# Mutational analysis of a nanobody designed against a ComF family protein

A tyrosine on one helix marked the site on the target, a ComF family protein. It lay between an acidic loop and a hydrophobic patch adjoining a β-strand. All structures and binding outcomes described here were computed rather than measured.

Target sequence: MVKYQSRLELIRPMASSLAEVLMDYYLDDQWPEIMLPVPLHRKRLRERGYDQTLLLTKALKKLLNTQDLNIDQQLIKRIIHSAPQQSLDANARQKNIRNAFILNRKPEWKHVALVDDVVTTGATVSEITRLLKKGGVERVDIWSIARTPEA

Starting nanobody (VHH): QLQLQESGPGLVKPSETLSLTCTVSGGSISSGSKSWGWIRQPPGKGLEWIGHIDNGGSTKYNPSLENRVTISVDTSKNQFSLKLSSVTAADTAVYYCARVGSAGSYIMVFSYRGQGTLVTVSS

Co-folded model of the target and the binder:
């Protein structure tokens, strides 16, 4: 309970900052047709008890309500792998991510926003972007809060 | 609406400088508070942010690359560029240019608009 409330308190300021950046970014550009949250890994959802990326996306929908942006949670699905993540080396983890997603159907949209709350290496957004473009999407905008790089 | 197109040599020898240009059309590179950046994807790996430049000429680079990277703008040609010095095979990647939205030291928005350009570092 305390962890969940602390995460919500962090998400709202981050969502506000991102919404301000987006409003400025799209002053003279086309808004995406849809927001697609990156599906959280099942193990991390069990550990956290909530989906931070979905919460960020919902907060953005409220803050950007004048743009009438919807959320689609069904198009992108994370594939379940049977091997435990802690037993994989770095190369195996990268390959595991590369085959970690499918699209449930042909995308309906040409211009989408892919929402991810933390992008450390970009591997997840790269793979999903590849799938979306293969499915006919022309433009993928990444809406993310990228953290500082390593030492 | 803005269009971005990468151009430059596809093959660079080790120890030389990789040089790429992004041509912006459908809008001015210098209008508003726009930022412009470079991103790359090495074969079989994820995206790696290289850096970006804001409208005032201030640059922000990935610390792992910062002593080899220069990003600059040529407003007369509506272009911005990347120079990456002292390249090795590890710099082989598809390179993308993008318009970037950021706050503080965080990159918050970018788009895959172009096809990217493959640069191979090979002797």
């Amino acid at each position: 309970m305390v962890k969940y409330q602390s995460r919500l308190e962090l998400i709202r300021p981050m969502a506000s900052s991102l919404a301000e950046v987006l409003m400025d970014y799209y002053l003279d550009d086309q808004w995406p047709e849809i927001m697609l949250p990156v599906p959280l890994h099942r193990k991390r959802l069990r550990e956290r008890g909530y989906d931070q990326t979905l919460l960020l996306t919902k907060a953005l929908k409220k803050l950007l309500n004048t743009q009438d942006l919807n959320i689609d949670q069904q198009l992108i699905k994370r594939i379940i792998h049977s091997a435990p993540q802690q037993s994989l080396d770095a190369n195996a983890r990268q390959k595991n991510i590369r085959n970690a997603f499918i699209l449930n159907r042909k995308p309906e949209w040409k211009h989408v926003a892919l929402v991810d709350d933390v992008v450390t290496t970009g591997a997840t957004v790269s793979e999903i972007t590849r799938l979306l473009k293969k499915g006919g999407v022309e433009r993928v905008d990444i809406w993310s809060i990228a953290r500082t790089p390593e030492a | 609406q803005l269009q971005l197109q990468e151009s430059g040599p596809g093959l660079v020898k080790p120890s030389e400088t990789l040089s790429l240009t992004c041509t912006v059309s459908g809008g001015s590179i210098s209008s508003g508070s726009k930022s412009w950046g470079w991103i790359r994807q090495p074969p079989g790996k994820g995206l790696e942010w290289i850096g970006h430049i804001d409208n005032g000429g201030s640059t922000k680079y990935n610390p792992s690359l910062e002593n080899r990277v220069t990003i600059s703008v040529d407003t007369s040609k509506n272009q911005f560029s990347l120079k990456l010095s002292s390249v090795t095979a590890a710099d082989t990647a598809v390179y993308y240019c993008a318009r970037v939205g950021s706050a503080g030291s965080y990159i918050m928005v970018f788009s895959y608009r172009g096809q990217g350009t493959l640069v191979t570092v090979s002797s």

Residues are numbered sequentially, not by an antibody scheme. The tyrosine, target Tyr25, met Arg99 and Val109 in the nanobody's CDR3, which also paired backbone to backbone with the target strand from Val140 to Ala146. CDR1 reached target Asp24 and Asp28. Each candidate carried mutations to the parent, meaning the best nanobody up to that point.

## 1. Ala103Gly and Tyr112His

In CDR3, Ala103 grazed target Val21, while Tyr112 rested on target Thr129 and Ile142 and made backbone hydrogen bonds to Lys133 and Val140. The pair was predicted to be severely damaging and was dropped. No reliable pose emerged, so neither mutation could be singled out.

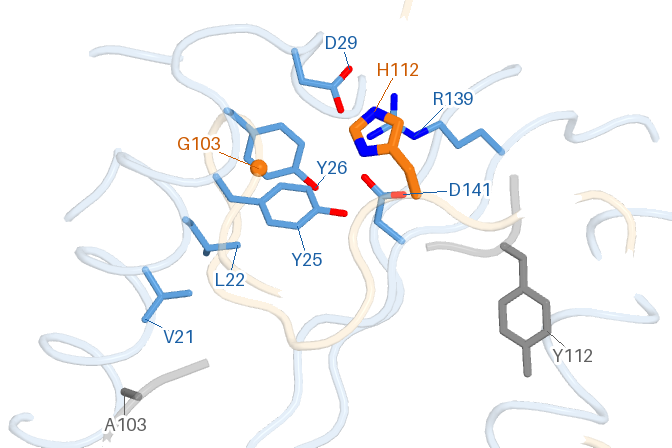
Tyr112His and Ala103Gly overlaid on the parent's pose, with old side chains gray, new ones orange and target residues, including Val21, Tyr25 and Arg139, blue. Here and below, any dashes link polar atoms that lie close in one sampled model; the text counts only contacts that most of the models share.

## 2. Val109Leu

Val109 of CDR3 sat among target Leu22, Tyr25 and Trp143. Leucine was predicted to be severely damaging, and valine stayed. The candidate had no dependable pose. The pocket may be too tight for an extra carbon, or β-branched valine may better support the extended backbone.

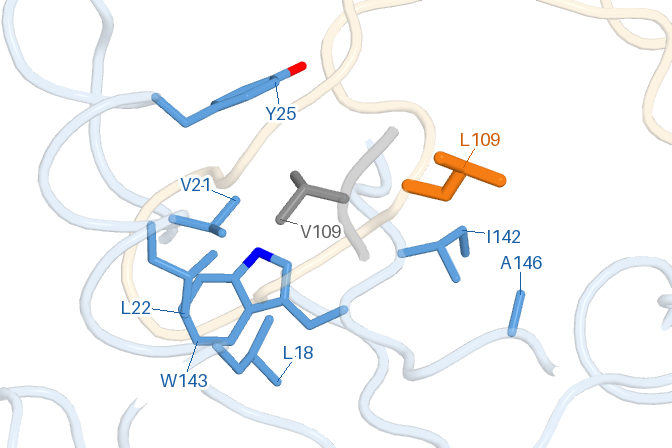
Val109Leu overlaid on the parent's pose, near target Leu22, Tyr25 and Trp143.

## 3. Ile29Ser and Ser105Glu

Neither Ile29 in CDR1 nor Ser105 in CDR3 touched the target consistently. Predicted to be advantageous, this candidate became the parent. Glu105 formed a backbone hydrogen bond to target Thr148, Ser29 remained out of contact, and binder Pro63 left target Pro149. The new bond may have helped, although the mutations were not tested separately.

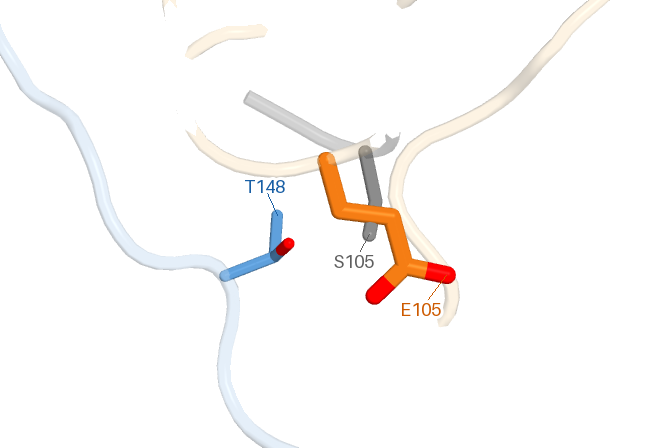
Ser105Glu beside target Thr148.

## 4. Arg99Leu and Tyr112Gln

Arg99 lay against target Tyr25, hydrogen-bonded to it and formed a salt bridge with target Asp28. Tyr112 had added a hydrogen bond to target Ser126. Replacing both was predicted to be highly damaging, and the parent stood. No pose was trustworthy, but leucine's inability to supply arginine's polar contacts plausibly contributed.

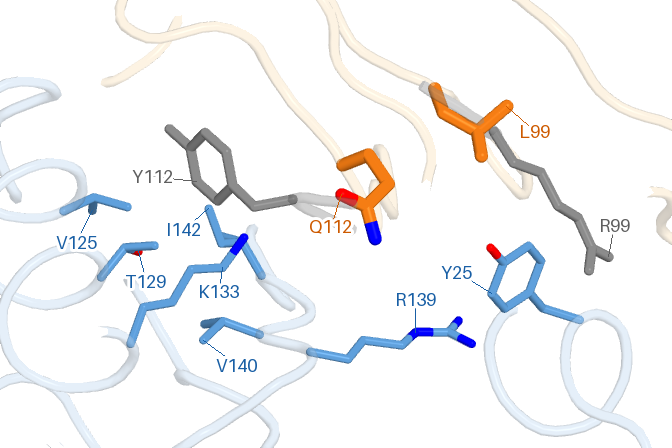
Arg99Leu and Tyr112Gln with target Tyr25, Thr129, Lys133 and Ile142.

## 5. Ala103Asp and Tyr112Gly

Ala103 brushed target Val21, and Tyr112 covered target Thr129 and Ile142. These mutations were predicted to be severely damaging and were discarded. Asp103 only skimmed target Ser17 and Val21, and Gly112 only Asp141, although binder Ser111 gained contact with target Tyr25. Glycine may have loosened the strand pairing, since the bond to target Val140 disappeared.

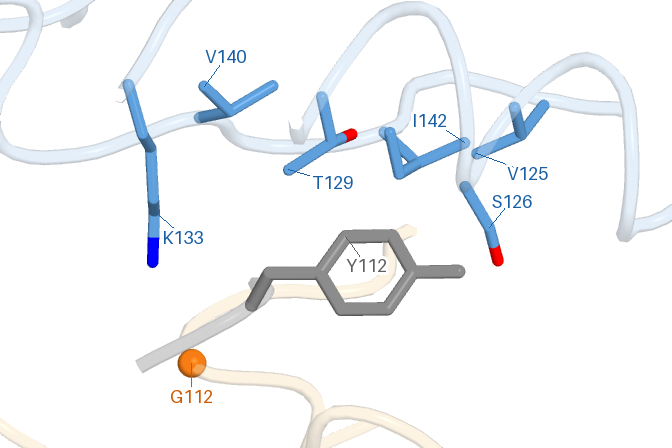
Tyr112Gly with target Thr129, Lys133, Val140 and Ile142.

## 6. Lys34Gly and Glu105Tyr

Lys34 in CDR1 formed a salt bridge with target Asp28, and the Glu105 backbone bonded to target Thr148. The candidate was predicted to be damaging and was set aside. Gly34 made no lasting contact, Tyr105 merely grazed target Ala146 and Thr148, and binder Arg99 also lost its bridge to Asp28. Reduced charge pairing was a likely contributor.

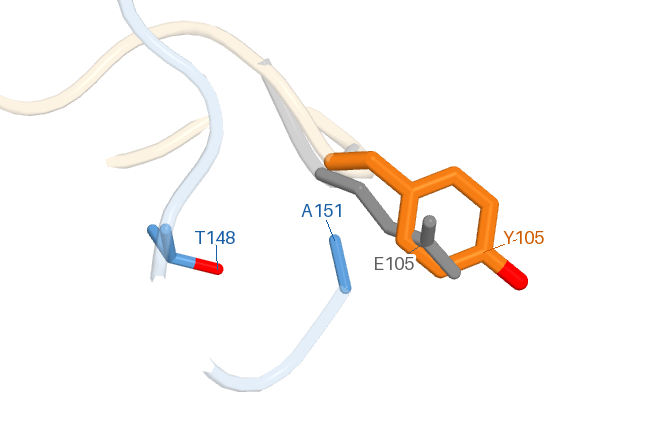
Glu105Tyr near target Thr148 and Ala151.

## 7. Arg99Ser and Ser102Leu

Arg99 engaged target Tyr25 and Asp28, whereas Ser102, also in CDR3, scarcely reached target Val21. The predicted effect was highly damaging, leaving the parent in place. Ser99 fell out of contact, Leu102 settled against Tyr25, the pose shifted, and binder Tyr112 left target Thr129. Hydrophobic packing apparently could not replace arginine's polar network.

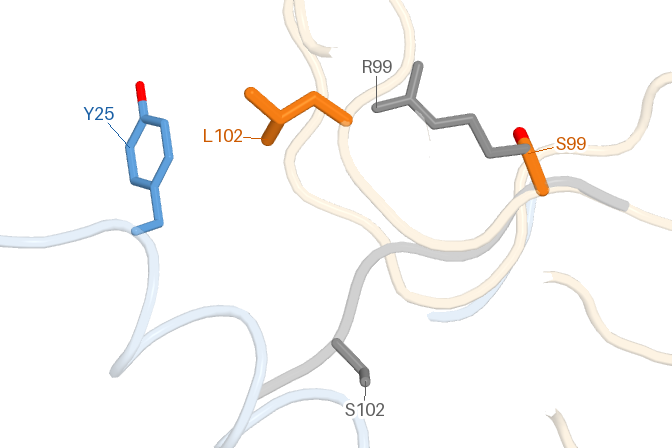
Arg99Ser and Ser102Leu around target Tyr25, with the parent overlaid on the new pose.

## 8. Tyr112Ile

Tyr112 contacted target Ser126, Thr129, Lys133, Val140 and Ile142. Isoleucine was predicted to be advantageous and was carried forward. It kept only the backbone bond to Val140, but binder Ser28 gained a backbone bond to target Asp28, and binder Arg99 a salt bridge to target Asp24. Framework Leu47 replaced Gln41 in bonding to target Ser126. A compact, β-branched side chain may have preserved the strand while letting the nanobody settle better elsewhere.

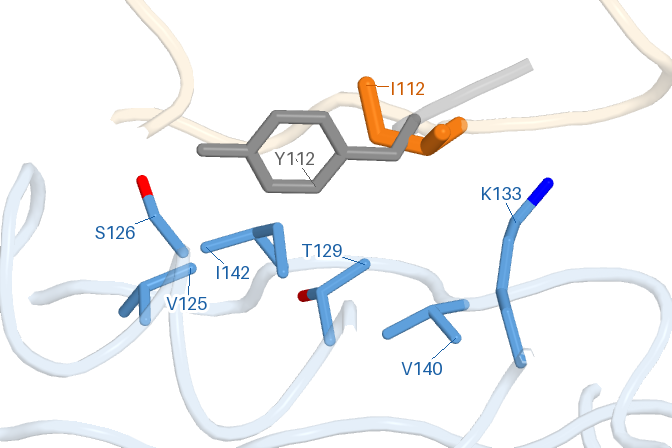
Tyr112Ile with target Ser126, Thr129, Lys133 and Val140.

## 9. Met108Ile and Ile112Tyr

In CDR3, Met108 and Ile112 made backbone bonds to target Ser144 and Val140, respectively. Changing both was predicted to be damaging, so the parent was retained. Those bonds survived and Tyr112 leaned on target Thr129, but the three contacts gained in candidate 8 vanished. The return to tyrosine could have accounted for this outcome.

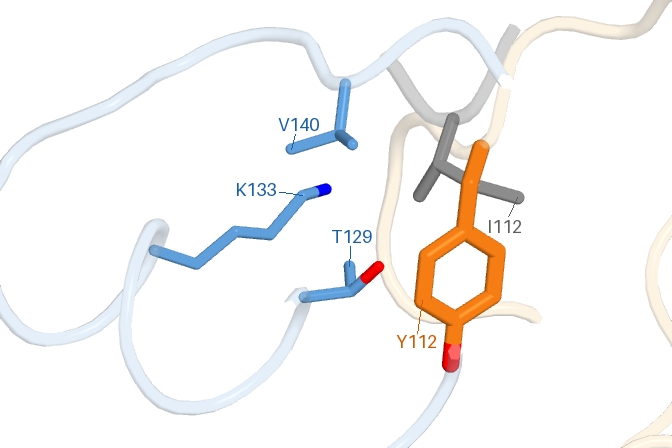
Ile112Tyr with target Thr129, Lys133 and Val140.

## 10. Tyr106Trp and Ile112Tyr

The backbone of CDR3 Tyr106 now paired with target Ala146, as that of Ile112 did with Val140. This combination was predicted to be damaging and was not kept. Both pairings persisted and Tyr112 covered target Thr129 and Ile142, yet binder Arg99 lost target Asp24. The reversion probably contributed, leaving tryptophan's effect unresolved.

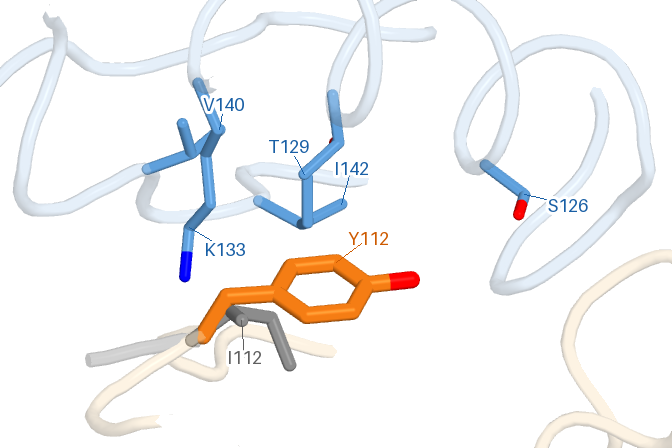
Ile112Tyr with target Ser126, Thr129 and Ile142.

## 11. Ser28Arg and Gly32Asn

In CDR1, Ser28 bonded to target Asp28 through both backbone and side chain, while Gly32 had no stable contact. The mutations were predicted to be tolerated, without displacing the parent. Arg28 kept the backbone bond but formed no salt bridge, and Asn32 stayed free, suggesting that the serine hydroxyl was dispensable.

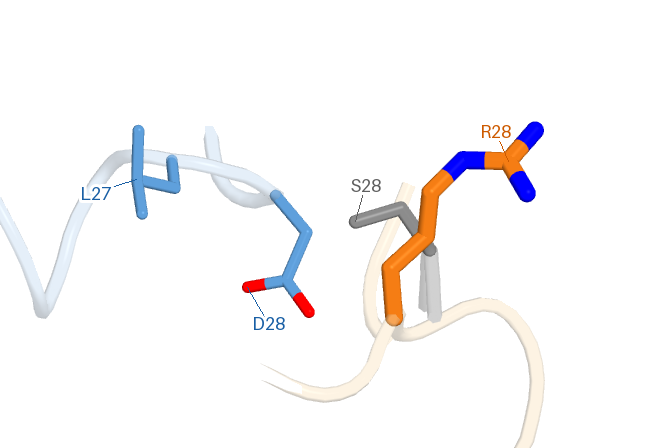
Ser28Arg beside target Leu27 and Asp28.

## 12. Gly104Asp

Gly104 in CDR3 had no regular partner on the target. Aspartate was predicted to be neutral, and the parent remained. It only brushed target Ser17, so its charge probably stayed in solvent.

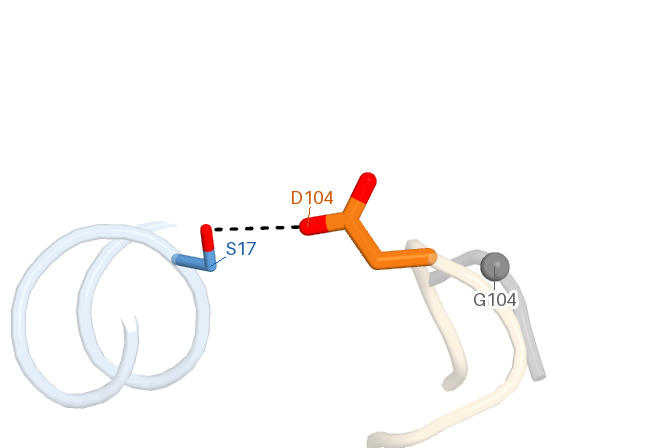
Gly104Asp near target Ser17.

## 13. Ser58Thr

Ser58 in CDR2 lay outside the interface. Threonine was predicted to be tolerated but was not adopted. It too made no lasting contact, as might be expected of a conservative change away from the target.

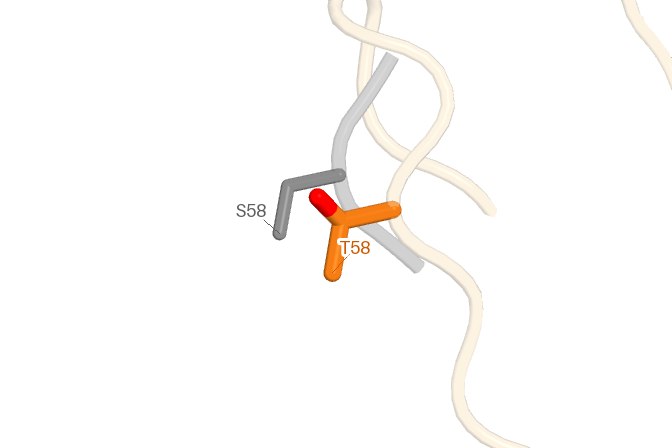
Ser58Thr, with no target residue close enough to draw.

## 14. Ser31Ile and Gly104Asp

Neither Ser31 in CDR1 nor Gly104 held a target contact. Together the mutations were predicted to be advantageous, and both entered the parent. The new residues also lacked steady contacts, which left the gain unexplained. Because Gly104Asp alone had been neutral, Ser31Ile or the combination was presumably responsible.

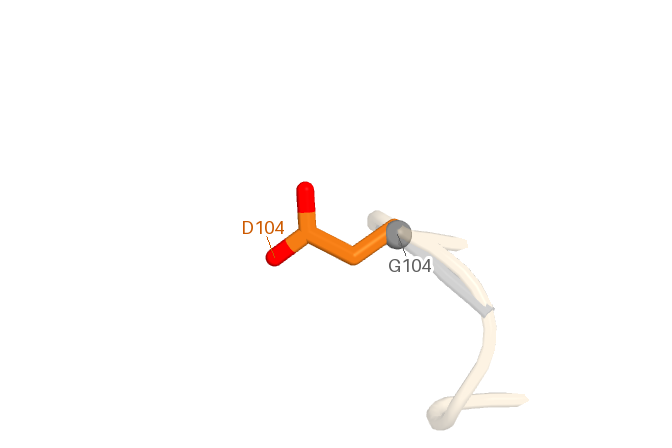
Gly104Asp, with no target residue within drawing range.

## 15. Met108Leu and Ile112Tyr

Met108 paired with target Ser144, while Ile112 paired with target Val140 and now rested against Lys133. The candidate was predicted to be strongly damaging and was rejected. Leu108 kept its backbone bonds and Tyr112 reached target Ser126 and Thr129, but binder Leu2 and Ser28 lost their bonds to target Asp28. Tyrosine again seemed to gain local contacts at the expense of distant ones, though leucine may have added to the cost.

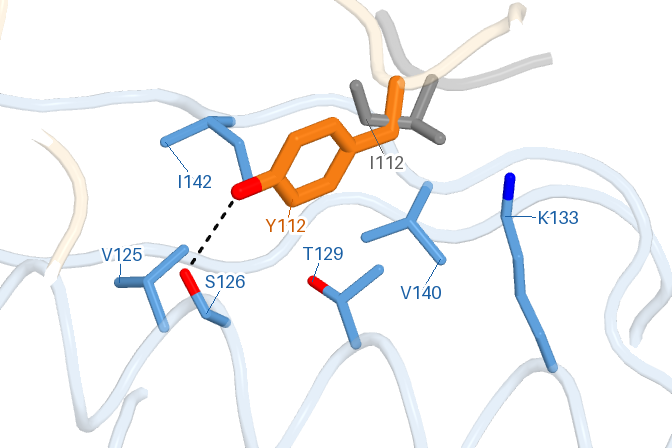
Ile112Tyr with target Ser126, Thr129, Lys133 and Val140.

## 16. Ser28Gly

Ser28 held target Asp28 through its hydroxyl and backbone. Removing the side chain was predicted to be tolerated, and the parent was unchanged. Gly28 preserved the backbone bond, and binder Arg99 regained its bridge to Asp28. As with Ser28Arg, the hydroxyl appeared to matter little.

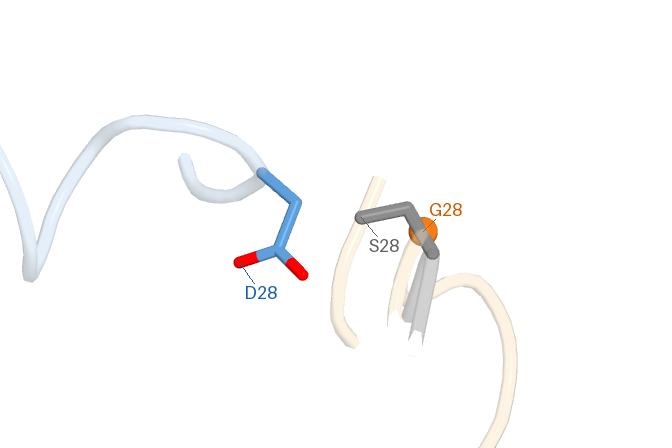
Ser28Gly beside target Asp28.

## 17. Lys34Asn and Phe110Ile

Lys34 bridged to target Asp28, and Phe110 in CDR3 both paired with and lay against target Ile142. Predicted to be damaging, the mutations were dropped. Asn34 lost contact, Ile110 kept only the backbone bond, and binder Tyr106 released target Ala146. Among other shifts, binder Arg99 exchanged target Asp24 for Asp28. The missing charge, the lost packing or both could have been responsible.

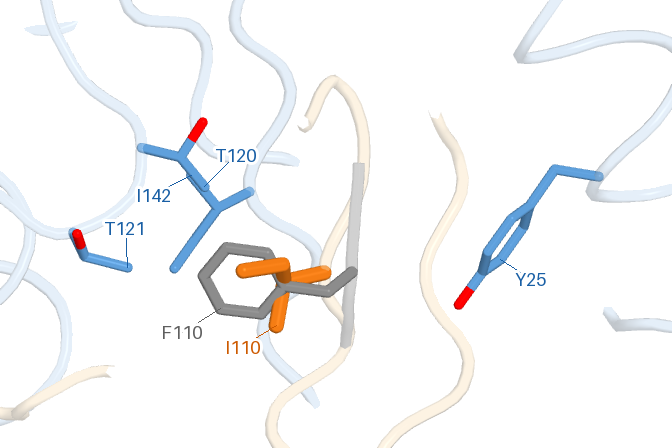
Phe110Ile with target Tyr25, Thr121 and Ile142.

## 18. Gly27Leu and Phe110Met

Gly27 in CDR1 lightly touched target Asp28, and Phe110 lay against target Ile142. The predicted effect was neutral, so the parent stayed. Leu27 pressed against Asp28 while binder Lys34 lost its salt bridge there. Met110 retained both backbone pairing and packing, suggesting that a flexible hydrophobic chain could stand in for the ring.

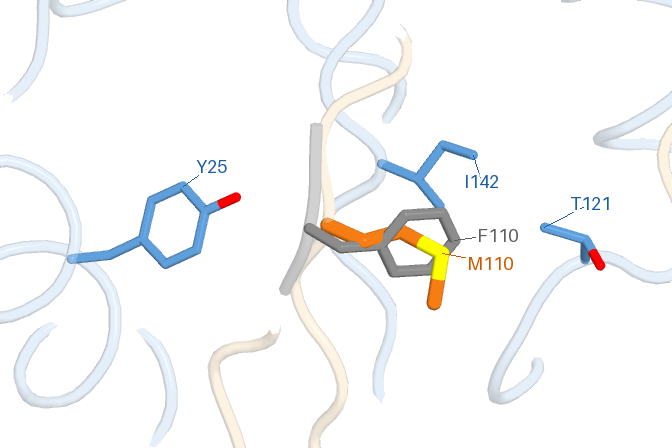
Phe110Met with target Tyr25, Thr121 and Ile142.

## The final design and the target's preferences

Candidate 14 was the best overall and was predicted to bind far better than the starting nanobody. It carried Ile29Ser, Ser31Ile, Gly104Asp, Ser105Glu and Tyr112Ile, and its interface was modelled with confidence.

Final sequence: QLQLQESGPGLVKPSETLSLTCTVSGGSSSIGSKSWGWIRQPPGKGLEWIGHIDNGGSTKYNPSLENRVTISVDTSKNQFSLKLSSVTAADTAVYYCARVGSADEYIMVFSIRGQGTLVTVSS

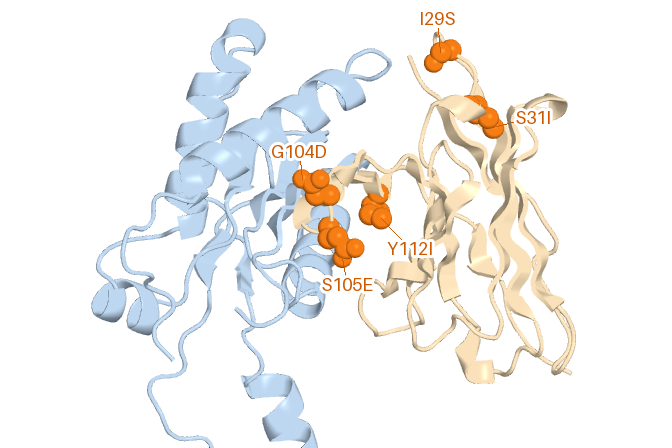
The final complex, with the target pale blue, the nanobody pale orange and the side chains that differ from the start as orange spheres.

The predictions favored a CDR3 that ran along the target strand, with binder positions 106, 108, 110 and 112 pairing with target Ala146, Ser144, Ile142 and Val140. Hydrophobic side chains accompanied this pairing: binder Ile107 finished against target Ser17, Leu18 and Val21, and binder Val109 against Val21, Leu22, Tyr25 and Trp143. Position 109 preferred valine, 110 accepted phenylalanine or methionine, and 112 did better with isoleucine than with tyrosine, despite tyrosine's broader contacts.

Near Tyr25 and the acidic residues of the target, the predictions favored positive charge. Binder Arg99 engaged target Tyr25 and Asp24, while binder Lys34 and the unmutated Arg113 met target Asp28 and Asp29, respectively. Binder position 28 accepted very different side chains while keeping its backbone bond.

The predictions argued against leucine at 109 and against restoring tyrosine at 112. Replacing Arg99 or Lys34, or placing glycine, histidine or glutamine at 112, was also disfavored, although that evidence came only from paired mutations, and the Lys34 salt bridge was once lost without a net cost.